The target was a YciI family protein from Niveibacterium.

Target sequence: MFLILLDYVAPAAEIDRHVEAHRRHLAEQYAAGRLLLSGPQVPREGGVIIACVRAREEVEAVMLRDPFVVADVVRYRVIEFVARASHPALGSFIEAPTV

Starting nanobody, numbered sequentially along the chain: QVQLQESGGGLVQPGGSLRLSCAASGFTFSDYTDSWVRQAPGEGREWVSDIKGSTGSTFYADSVKGRFTIARDNVKNTLYLLMDSLKSDDTAVYYCARLTFRRRGSVSYATIHWGQGTQVTVSS

Predicted starting complex, target first:
């Protein structure tokens, strides 16, 4: 699984110009089964995305298609982690489909 | 000194075809995820297609599926976009992009490298 941290590198007004497109992008990634959870940081200095994919290449698709990335208003940091435990309701979303 | 340079744009009639190229230089690896992104006049940038360097897997936006083909020649370090059945709403500046990572401990920092863009105009 992957923790994706978006760091804003542009003023809030510039970020806000792309928020609707970014939300549409995330909706597409949820529909593709790539994302588990996402939201803005508190305080609002960026975003957090939890991807339930096996391969870093799937994270690259989330990043390359993100309107924030296309507009150069964010930077991405990526941490791979092992889902050793989860809330029981999330089990079907975080289990690998292969061995 | 890393560089991406697009070429092959131009004026074409509806129903026509073009092949865009993106030459990559200065990169030390050939296993990258590469993409095409376009920007129509007065619009935001739109993702078009990407290709996984490790698997060769290709993905397309719904607006171009069945008409566009992404390909990569790893020997020449060149990305291609073959565009068929072009429509007027395909008119845009087309950019290639390459995703790279720099690892520092458990954190990978992503960088997108952009080309300068090439104009595609579909007009009668």

All structures and binding outcomes described here were computed, and none was measured.

## Design 1: Ser54Arg

Ser54, in the binder's CDR2, only grazed target Glu57. Once Ser54Arg was introduced, the nanobody was predicted to bind neither more tightly nor more weakly, and the starting sequence remained the working design. The arginine formed a salt bridge with Glu57, whose benefit may have been offset by the cost of ordering and desolvating a long, charged side chain.

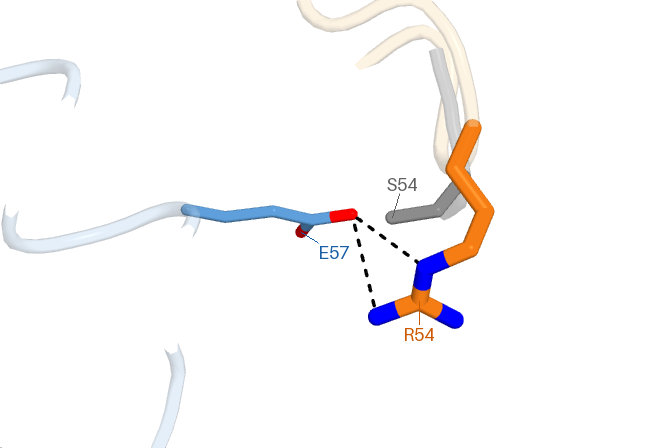
Ser54Arg beside target Glu57, with the old side chain in gray, the new one in orange and the target in blue. In every panel, a dashed line is a polar contact in that particular model; the text follows the consensus of the predictions, so the two can differ.

## Design 2: Leu99Ile

Leu99 in CDR3 rested against Glu60 and Leu64 on a target helix. Relative to the working design, Leu99Ile left the predicted interaction about as strong and was not kept. Isoleucine preserved both contacts and also reached target Met63, but the two isomers apparently served equally well.

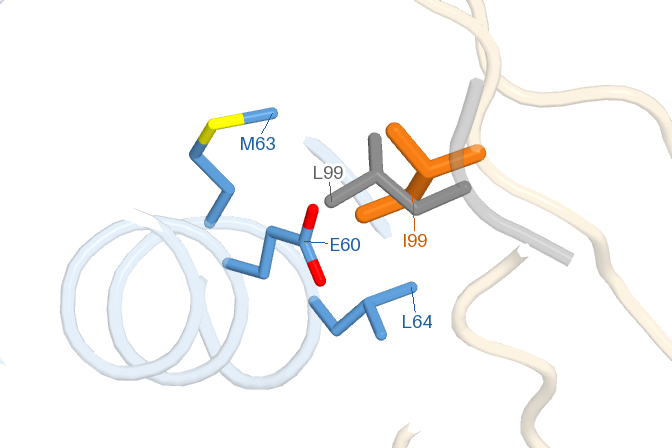
Leu99Ile with target Glu60, Met63 and Leu64.

## Design 3: Ser35Arg

Ser35 in CDR1 made marginal contact with target Leu64. The computed outcome for Ser35Arg, compared with the working design, was a large loss, and the edit was discarded. The variant could not be placed reliably on the target, so its contacts were unknown. A bulky, charged residue may simply not have fitted the space left by serine.

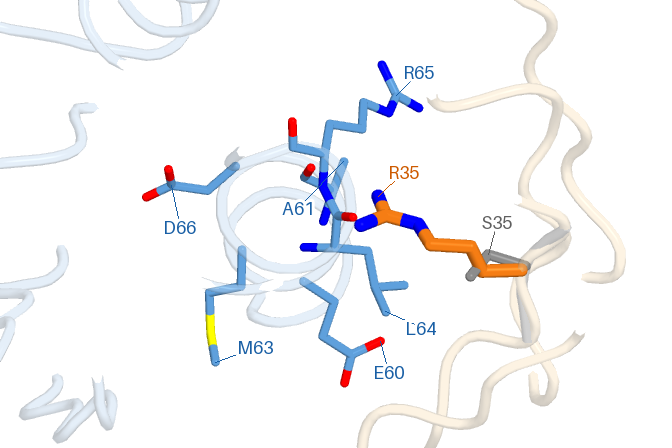
Ser35Arg laid onto the earlier design's pose, near target Glu60, Ala61 and Met63 to Asp66.

## Design 4: Tyr109Val

Tyr109 in CDR3 lay against Arg77 on a target strand. With Tyr109Val in place, predicted binding matched that of the working design, which was retained. Valine only brushed target Tyr76 and Arg77, suggesting that the ring's packing had contributed little.

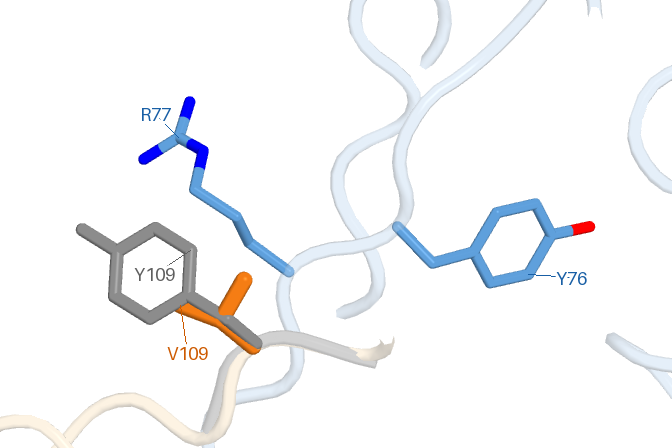
Tyr109Val with target Tyr76 and Arg77.

## Design 5: Ala110Tyr

Ala110 in CDR3 shared a backbone hydrogen bond with target Tyr76. Relative to the working design, Ala110Tyr strengthened the predicted interaction and was carried forward.

Tyrosine kept the backbone bond, hydrogen-bonded to target Arg56 and Glu60, and packed against Glu60, Met63 and Val78. Binder Phe101 meanwhile gave up its contacts with Glu60 and Met63. The gain probably arose because a single side chain now spanned the target's strand and helix, offering a ring to the nonpolar surfaces and a hydroxyl to the charged groups.

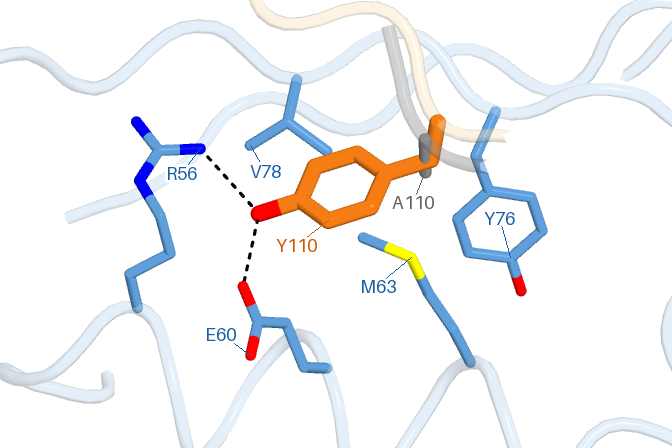
Ala110Tyr with target Arg56, Glu60, Met63, Tyr76 and Val78.

## Design 6: Ser106Ile

Ser106 in CDR3 skimmed target Val78, Ile79 and Glu80. After Ser106Ile, the modelled binder was neither tighter nor weaker than the working design, so serine stayed. Isoleucine packed against Ile79 and binder Leu99 reached target Met63, while binder Thr33 lost its hydrogen bond to target Glu60. These small changes may have cancelled.

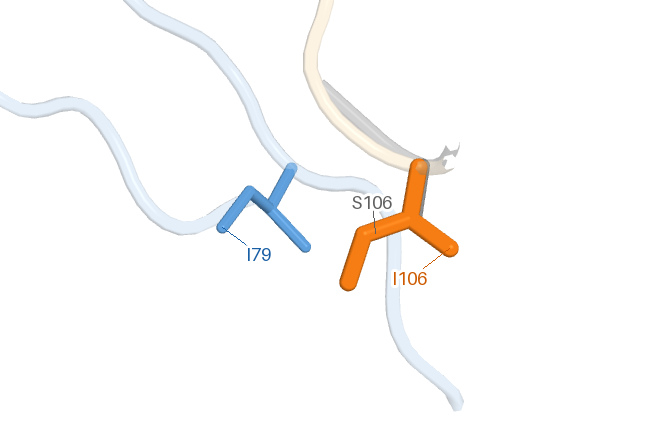
Ser106Ile with target Ile79.

## Design 7: Asp50Ala

Asp50 in CDR2 formed a salt bridge with target Arg65. Against the working design, the predicted outcome for Asp50Ala was neutral, and the edit was not adopted. Alanine lost the bridge and scarcely reached target Leu64, while binder Phe59 gained contact with target Glu57. The ion pair seemed to offer little net benefit, perhaps because burying its charges cost about as much as pairing them returned.

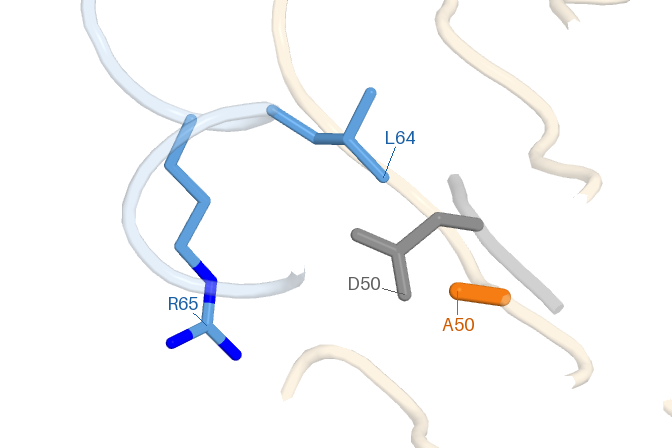
Asp50Ala with target Leu64 and Arg65.

## Design 8: Tyr110Leu

The side chain of CDR3 Tyr110 hydrogen-bonded to target Arg56 and Glu60 and lay against Glu60, Met63 and Val78. Tyr110Leu made the predicted interaction far weaker than the working design's and was rejected.

Leucine kept the backbone bond to target Tyr76 but packed against Val69 and Tyr76 instead, and binder Phe101 returned to Glu60 and Met63. Hydrophobic bulk alone apparently could not replace the reach and hydroxyl of tyrosine.

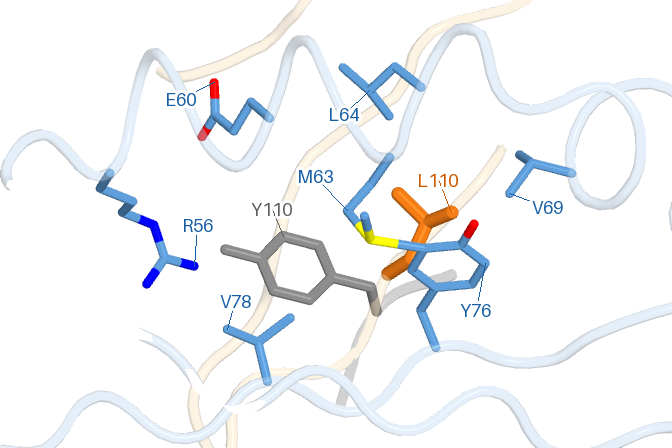
Tyr110Leu with target Arg56, Glu60, Met63, Leu64, Val69, Tyr76 and Val78.

## Design 9: Ser54Thr

In the working design, CDR2 Ser54 now hydrogen-bonded to target Glu57. Once Ser54Thr was introduced, expected binding stayed about the same, and serine was retained. Threonine made no persistent target contact, and the hydrogen bond from binder Thr33 to target Glu60 disappeared. As with arginine, the result suggested that polar contacts from position 54 mattered little.

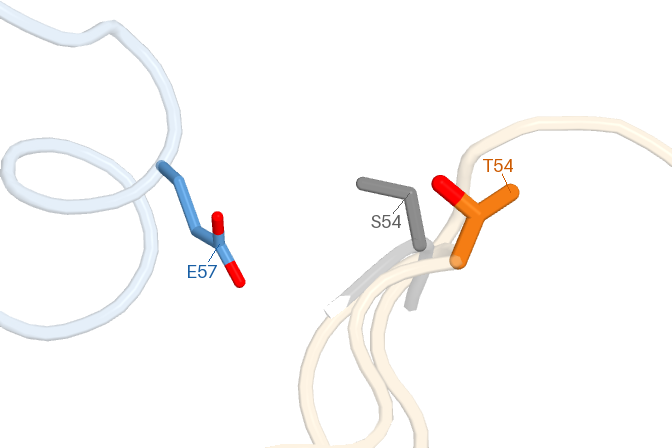
Ser54Thr with target Glu57.

## Design 10: Leu99Lys

CDR3 Leu99 still sat against target Glu60 and Leu64. The predicted result of Leu99Lys was a large loss against the working design, which therefore stood. No dependable binding geometry emerged. Although Glu60 offered an opposite charge nearby, confining a charged amine beside the nonpolar Leu64 may have been too costly.

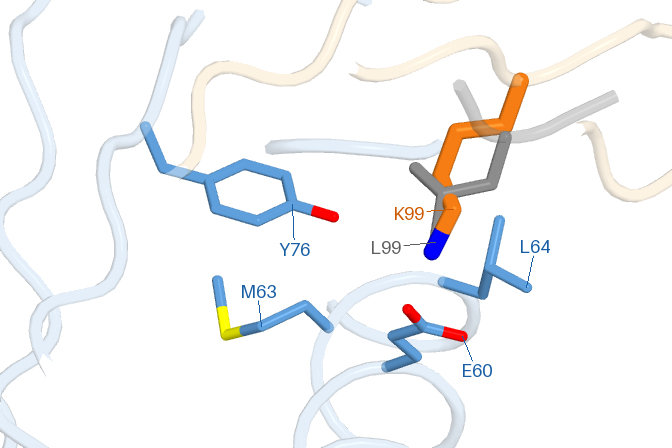
Leu99Lys with target Glu60, Met63, Leu64 and Tyr76.

## Design 11: Phe59Trp

Phe59 in CDR2 leaned on target Arg65. Relative to the working design, Phe59Trp made the computed interaction neither stronger nor weaker and was set aside. The indole contacted target Glu57 instead, and binder Lys52 gained a salt bridge with target Glu60. One set of helix contacts had seemingly been traded for another of similar value.

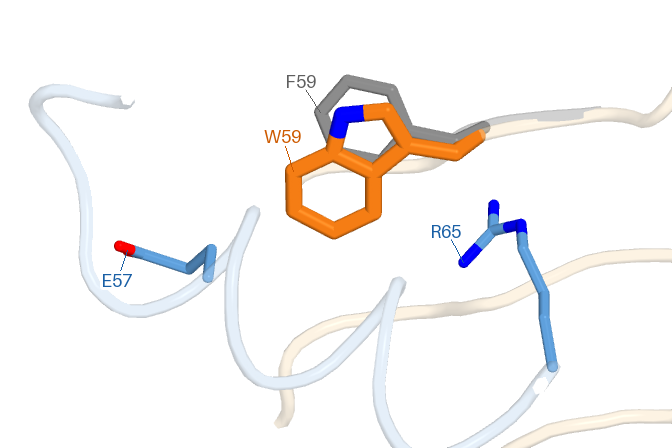
Phe59Trp with target Glu57 and Arg65, the old binder laid onto the new pose.

## Design 12: Ser108Tyr

Ser108 in CDR3 hydrogen-bonded to target Arg56 and paired through its backbone with target Val78. With Ser108Tyr introduced, the nanobody was predicted to bind more tightly, and the edit joined Ala110Tyr in the working design.

The backbone pairing survived, while packing against Arg56 replaced the hydrogen bond. Binder Arg103 also no longer lay close to the like-charged Arg56. An aromatic face suits arginine's flat, cationic group, so the packing, the reduced repulsion or both may have been responsible.

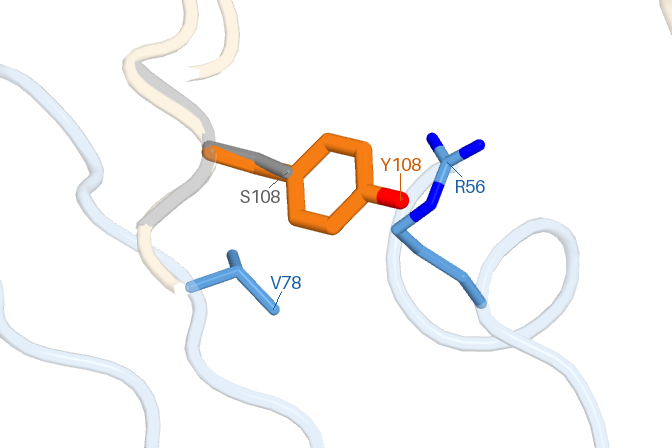
Ser108Tyr with target Arg56 and Val78.

## Design 13: Lys52Arg

Lys52 in CDR2 lay along target Glu57 and hydrogen-bonded to its backbone. The modelled outcome for Lys52Arg was a tie with the working design, and lysine stayed. Arginine reproduced both contacts, which probably explained the tolerance, although it also brought its positive charge near target Arg65.

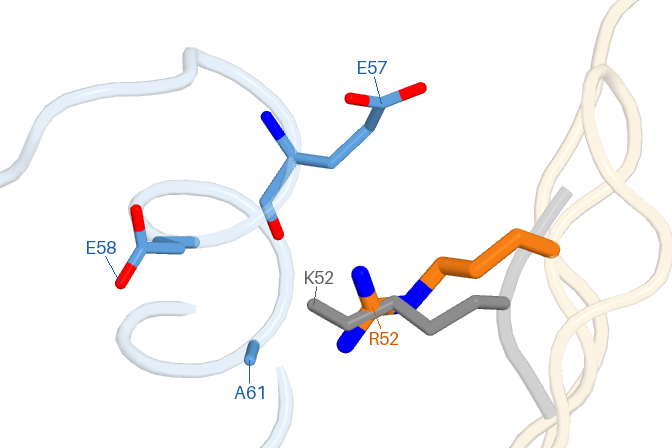
Lys52Arg with target Glu57, Glu58 and Ala61.

## Design 14: Ser106Val

CDR3 Ser106 remained at the fringe of target Val78, Ile79 and Glu80. Relative to the working design, Ser106Val left predicted binding essentially unchanged and was not taken up. Valine made only glancing contact with Val78 and Ile79. Together with the isoleucine variant, this suggested a site too peripheral to reward hydrophobicity.

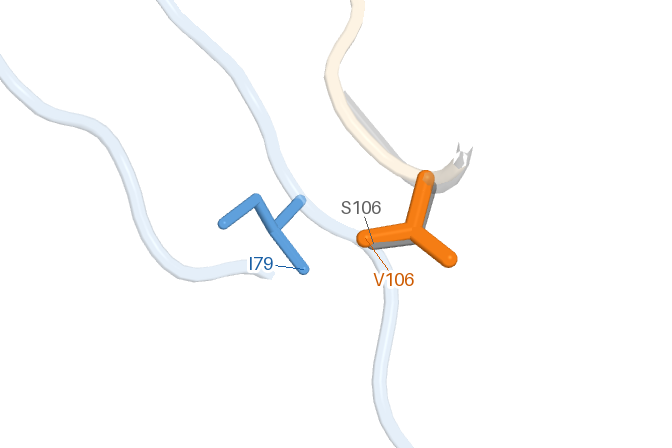
Ser106Val with target Ile79.

## Design 15: Leu99His

Leu99, near the start of CDR3, contacted target Glu60 and Leu64. Once Leu99His was introduced, the nanobody became a far tighter binder in the predictions, and this variant became the working design.

Histidine packed only against Leu64. Elsewhere, binder framework Trp114 gained a hydrogen bond to target Asp72, and binder Tyr110 lost contact with target Met63. A flat, polar ring that can remain uncharged may have seated the binder better than leucine or isoleucine, without the penalty suspected for lysine. The contacts alone did not explain so large a gain.

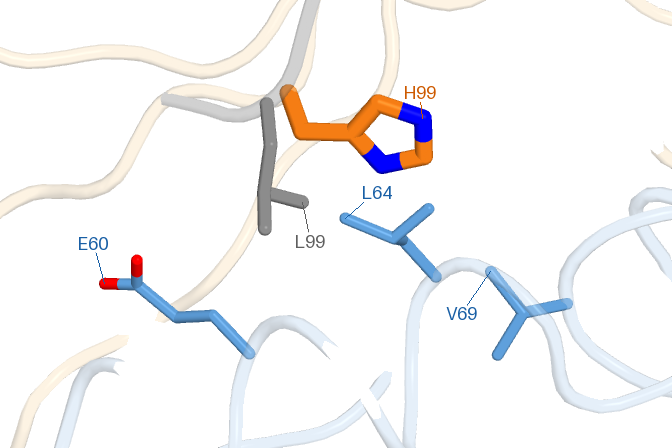
Leu99His with target Glu60, Leu64 and Val69.

## Design 16: Ile112Trp

Ile112 in CDR3 made a nonpolar contact with target Val69. Compared with the working design, the computed outcome for Ile112Trp was a loss, so isoleucine was kept. Tryptophan touched target Val69, Val74, Arg75 and Tyr76 and hydrogen-bonded to Asp72, but binder Asp50 lost its packing against target Leu64. Accommodating the large ring may have disturbed the fit elsewhere.

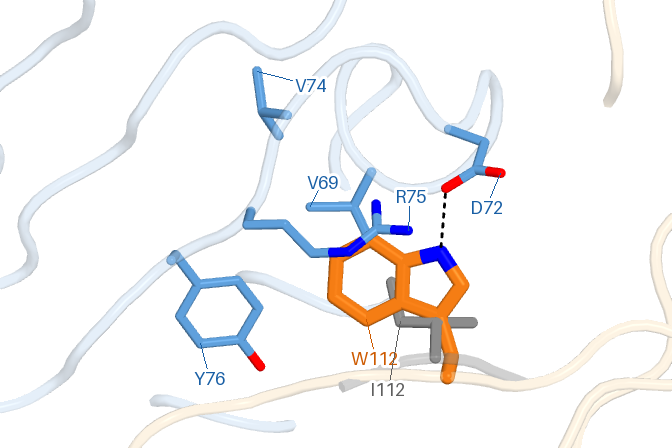
Ile112Trp with target Val69, Asp72, Val74, Arg75 and Tyr76.

## Design 17: Tyr110Ala

CDR3 Tyr110 now packed against target Glu60, Tyr76 and Val78 while hydrogen-bonding to Arg56 and Glu60. Relative to the working design, the reversion Tyr110Ala weakened the predicted interaction and was dropped.

Alanine retained only the backbone bond and packing with Tyr76. Binder Phe101 picked up Glu60 and Tyr76, and binder Ile112 lost target Val69. Phenylalanine, lacking a hydroxyl, again seemed unable to stand in for the missing tyrosine.

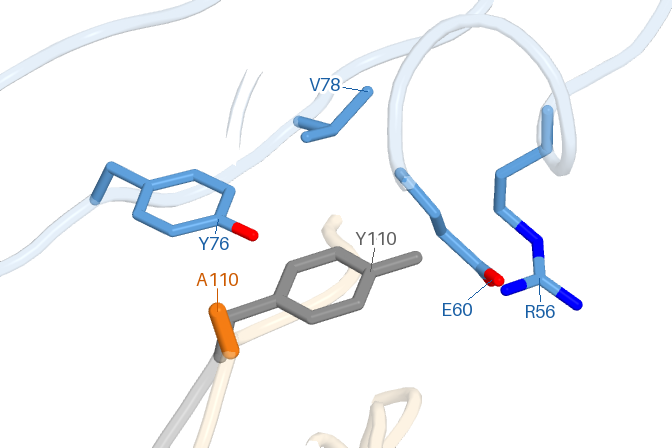
Tyr110Ala with target Arg56, Glu60, Tyr76 and Val78.

## Design 18: Asp50Ile

CDR2 Asp50 rested on target Leu64 and formed its salt bridge with Arg65. With Asp50Ile, the nanobody was predicted to bind far more weakly, leaving the working design unchanged.

Isoleucine packed against both residues without the bridge, and binder Lys52 lost its own bridge to target Glu60. New hydrogen bonds linked binder Thr33 to Glu60 and binder His99 to target Tyr76. Since alanine had been tolerated, branched bulk was a likelier cause than lost charge alone, although alanine had been tried in an earlier background.

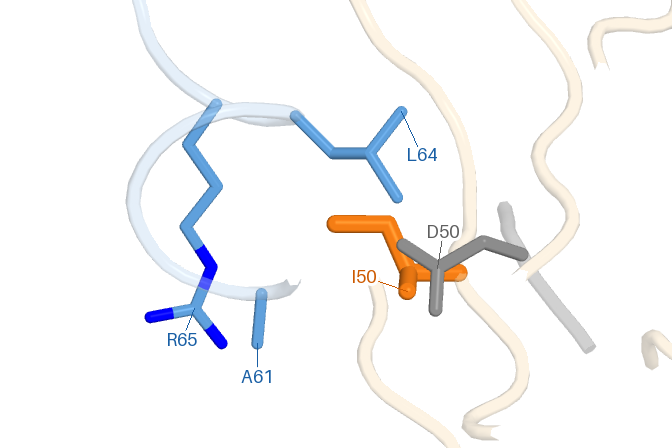
Asp50Ile with target Ala61, Leu64 and Arg65.

## The resulting interface

The best design overall was design 15, carrying Leu99His + Ser108Tyr + Ala110Tyr, which was predicted to bind far better than the starting nanobody.

Its sequence: QVQLQESGGGLVQPGGSLRLSCAASGFTFSDYTDSWVRQAPGEGREWVSDIKGSTGSTFYADSVKGRFTIARDNVKNTLYLLMDSLKSDDTAVYYCARHTFRRRGSVYYYTIHWGQGTQVTVSS

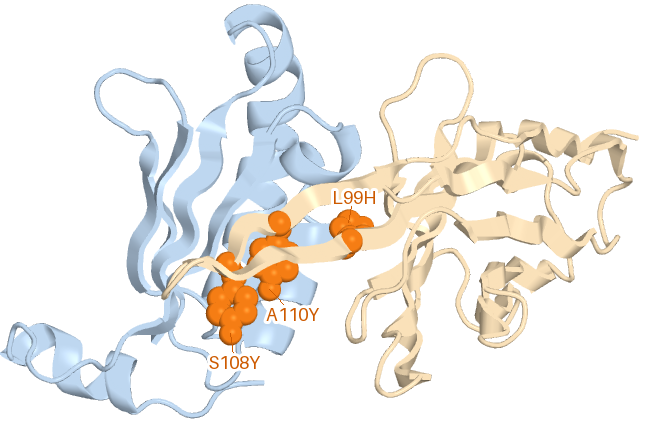
The whole final complex, with the target in pale blue, the binder in pale orange and the side chains of Leu99His + Ser108Tyr + Ala110Tyr as orange spheres.

The predictions favored a CDR3 that paired its backbone with the target strand at Tyr76 and Val78 and presented aromatic side chains to the neighbouring helix. At binder position 110 they preferred tyrosine, which bonded to target Arg56 and Glu60, over alanine or leucine. At 108 they preferred a tyrosine against Arg56, and at 99 a histidine against target Leu64. Around this core, binder Ile112 covered target Val69, binder Trp114 met target Val70 and Asp72, and binder Asp50 and Lys52 paired with target Arg65 and Glu60, respectively.

The edits tried at binder positions 52, 54, 59, 106 and 109 made little predicted difference, even when they added a salt bridge or packing. The models favored keeping positions 35 and 50 small, and avoiding arginine at 35, isoleucine at 50, lysine at 99 and tryptophan at 112. For this target, the fit and chemistry of a few central side chains appeared to matter more than a broader footprint.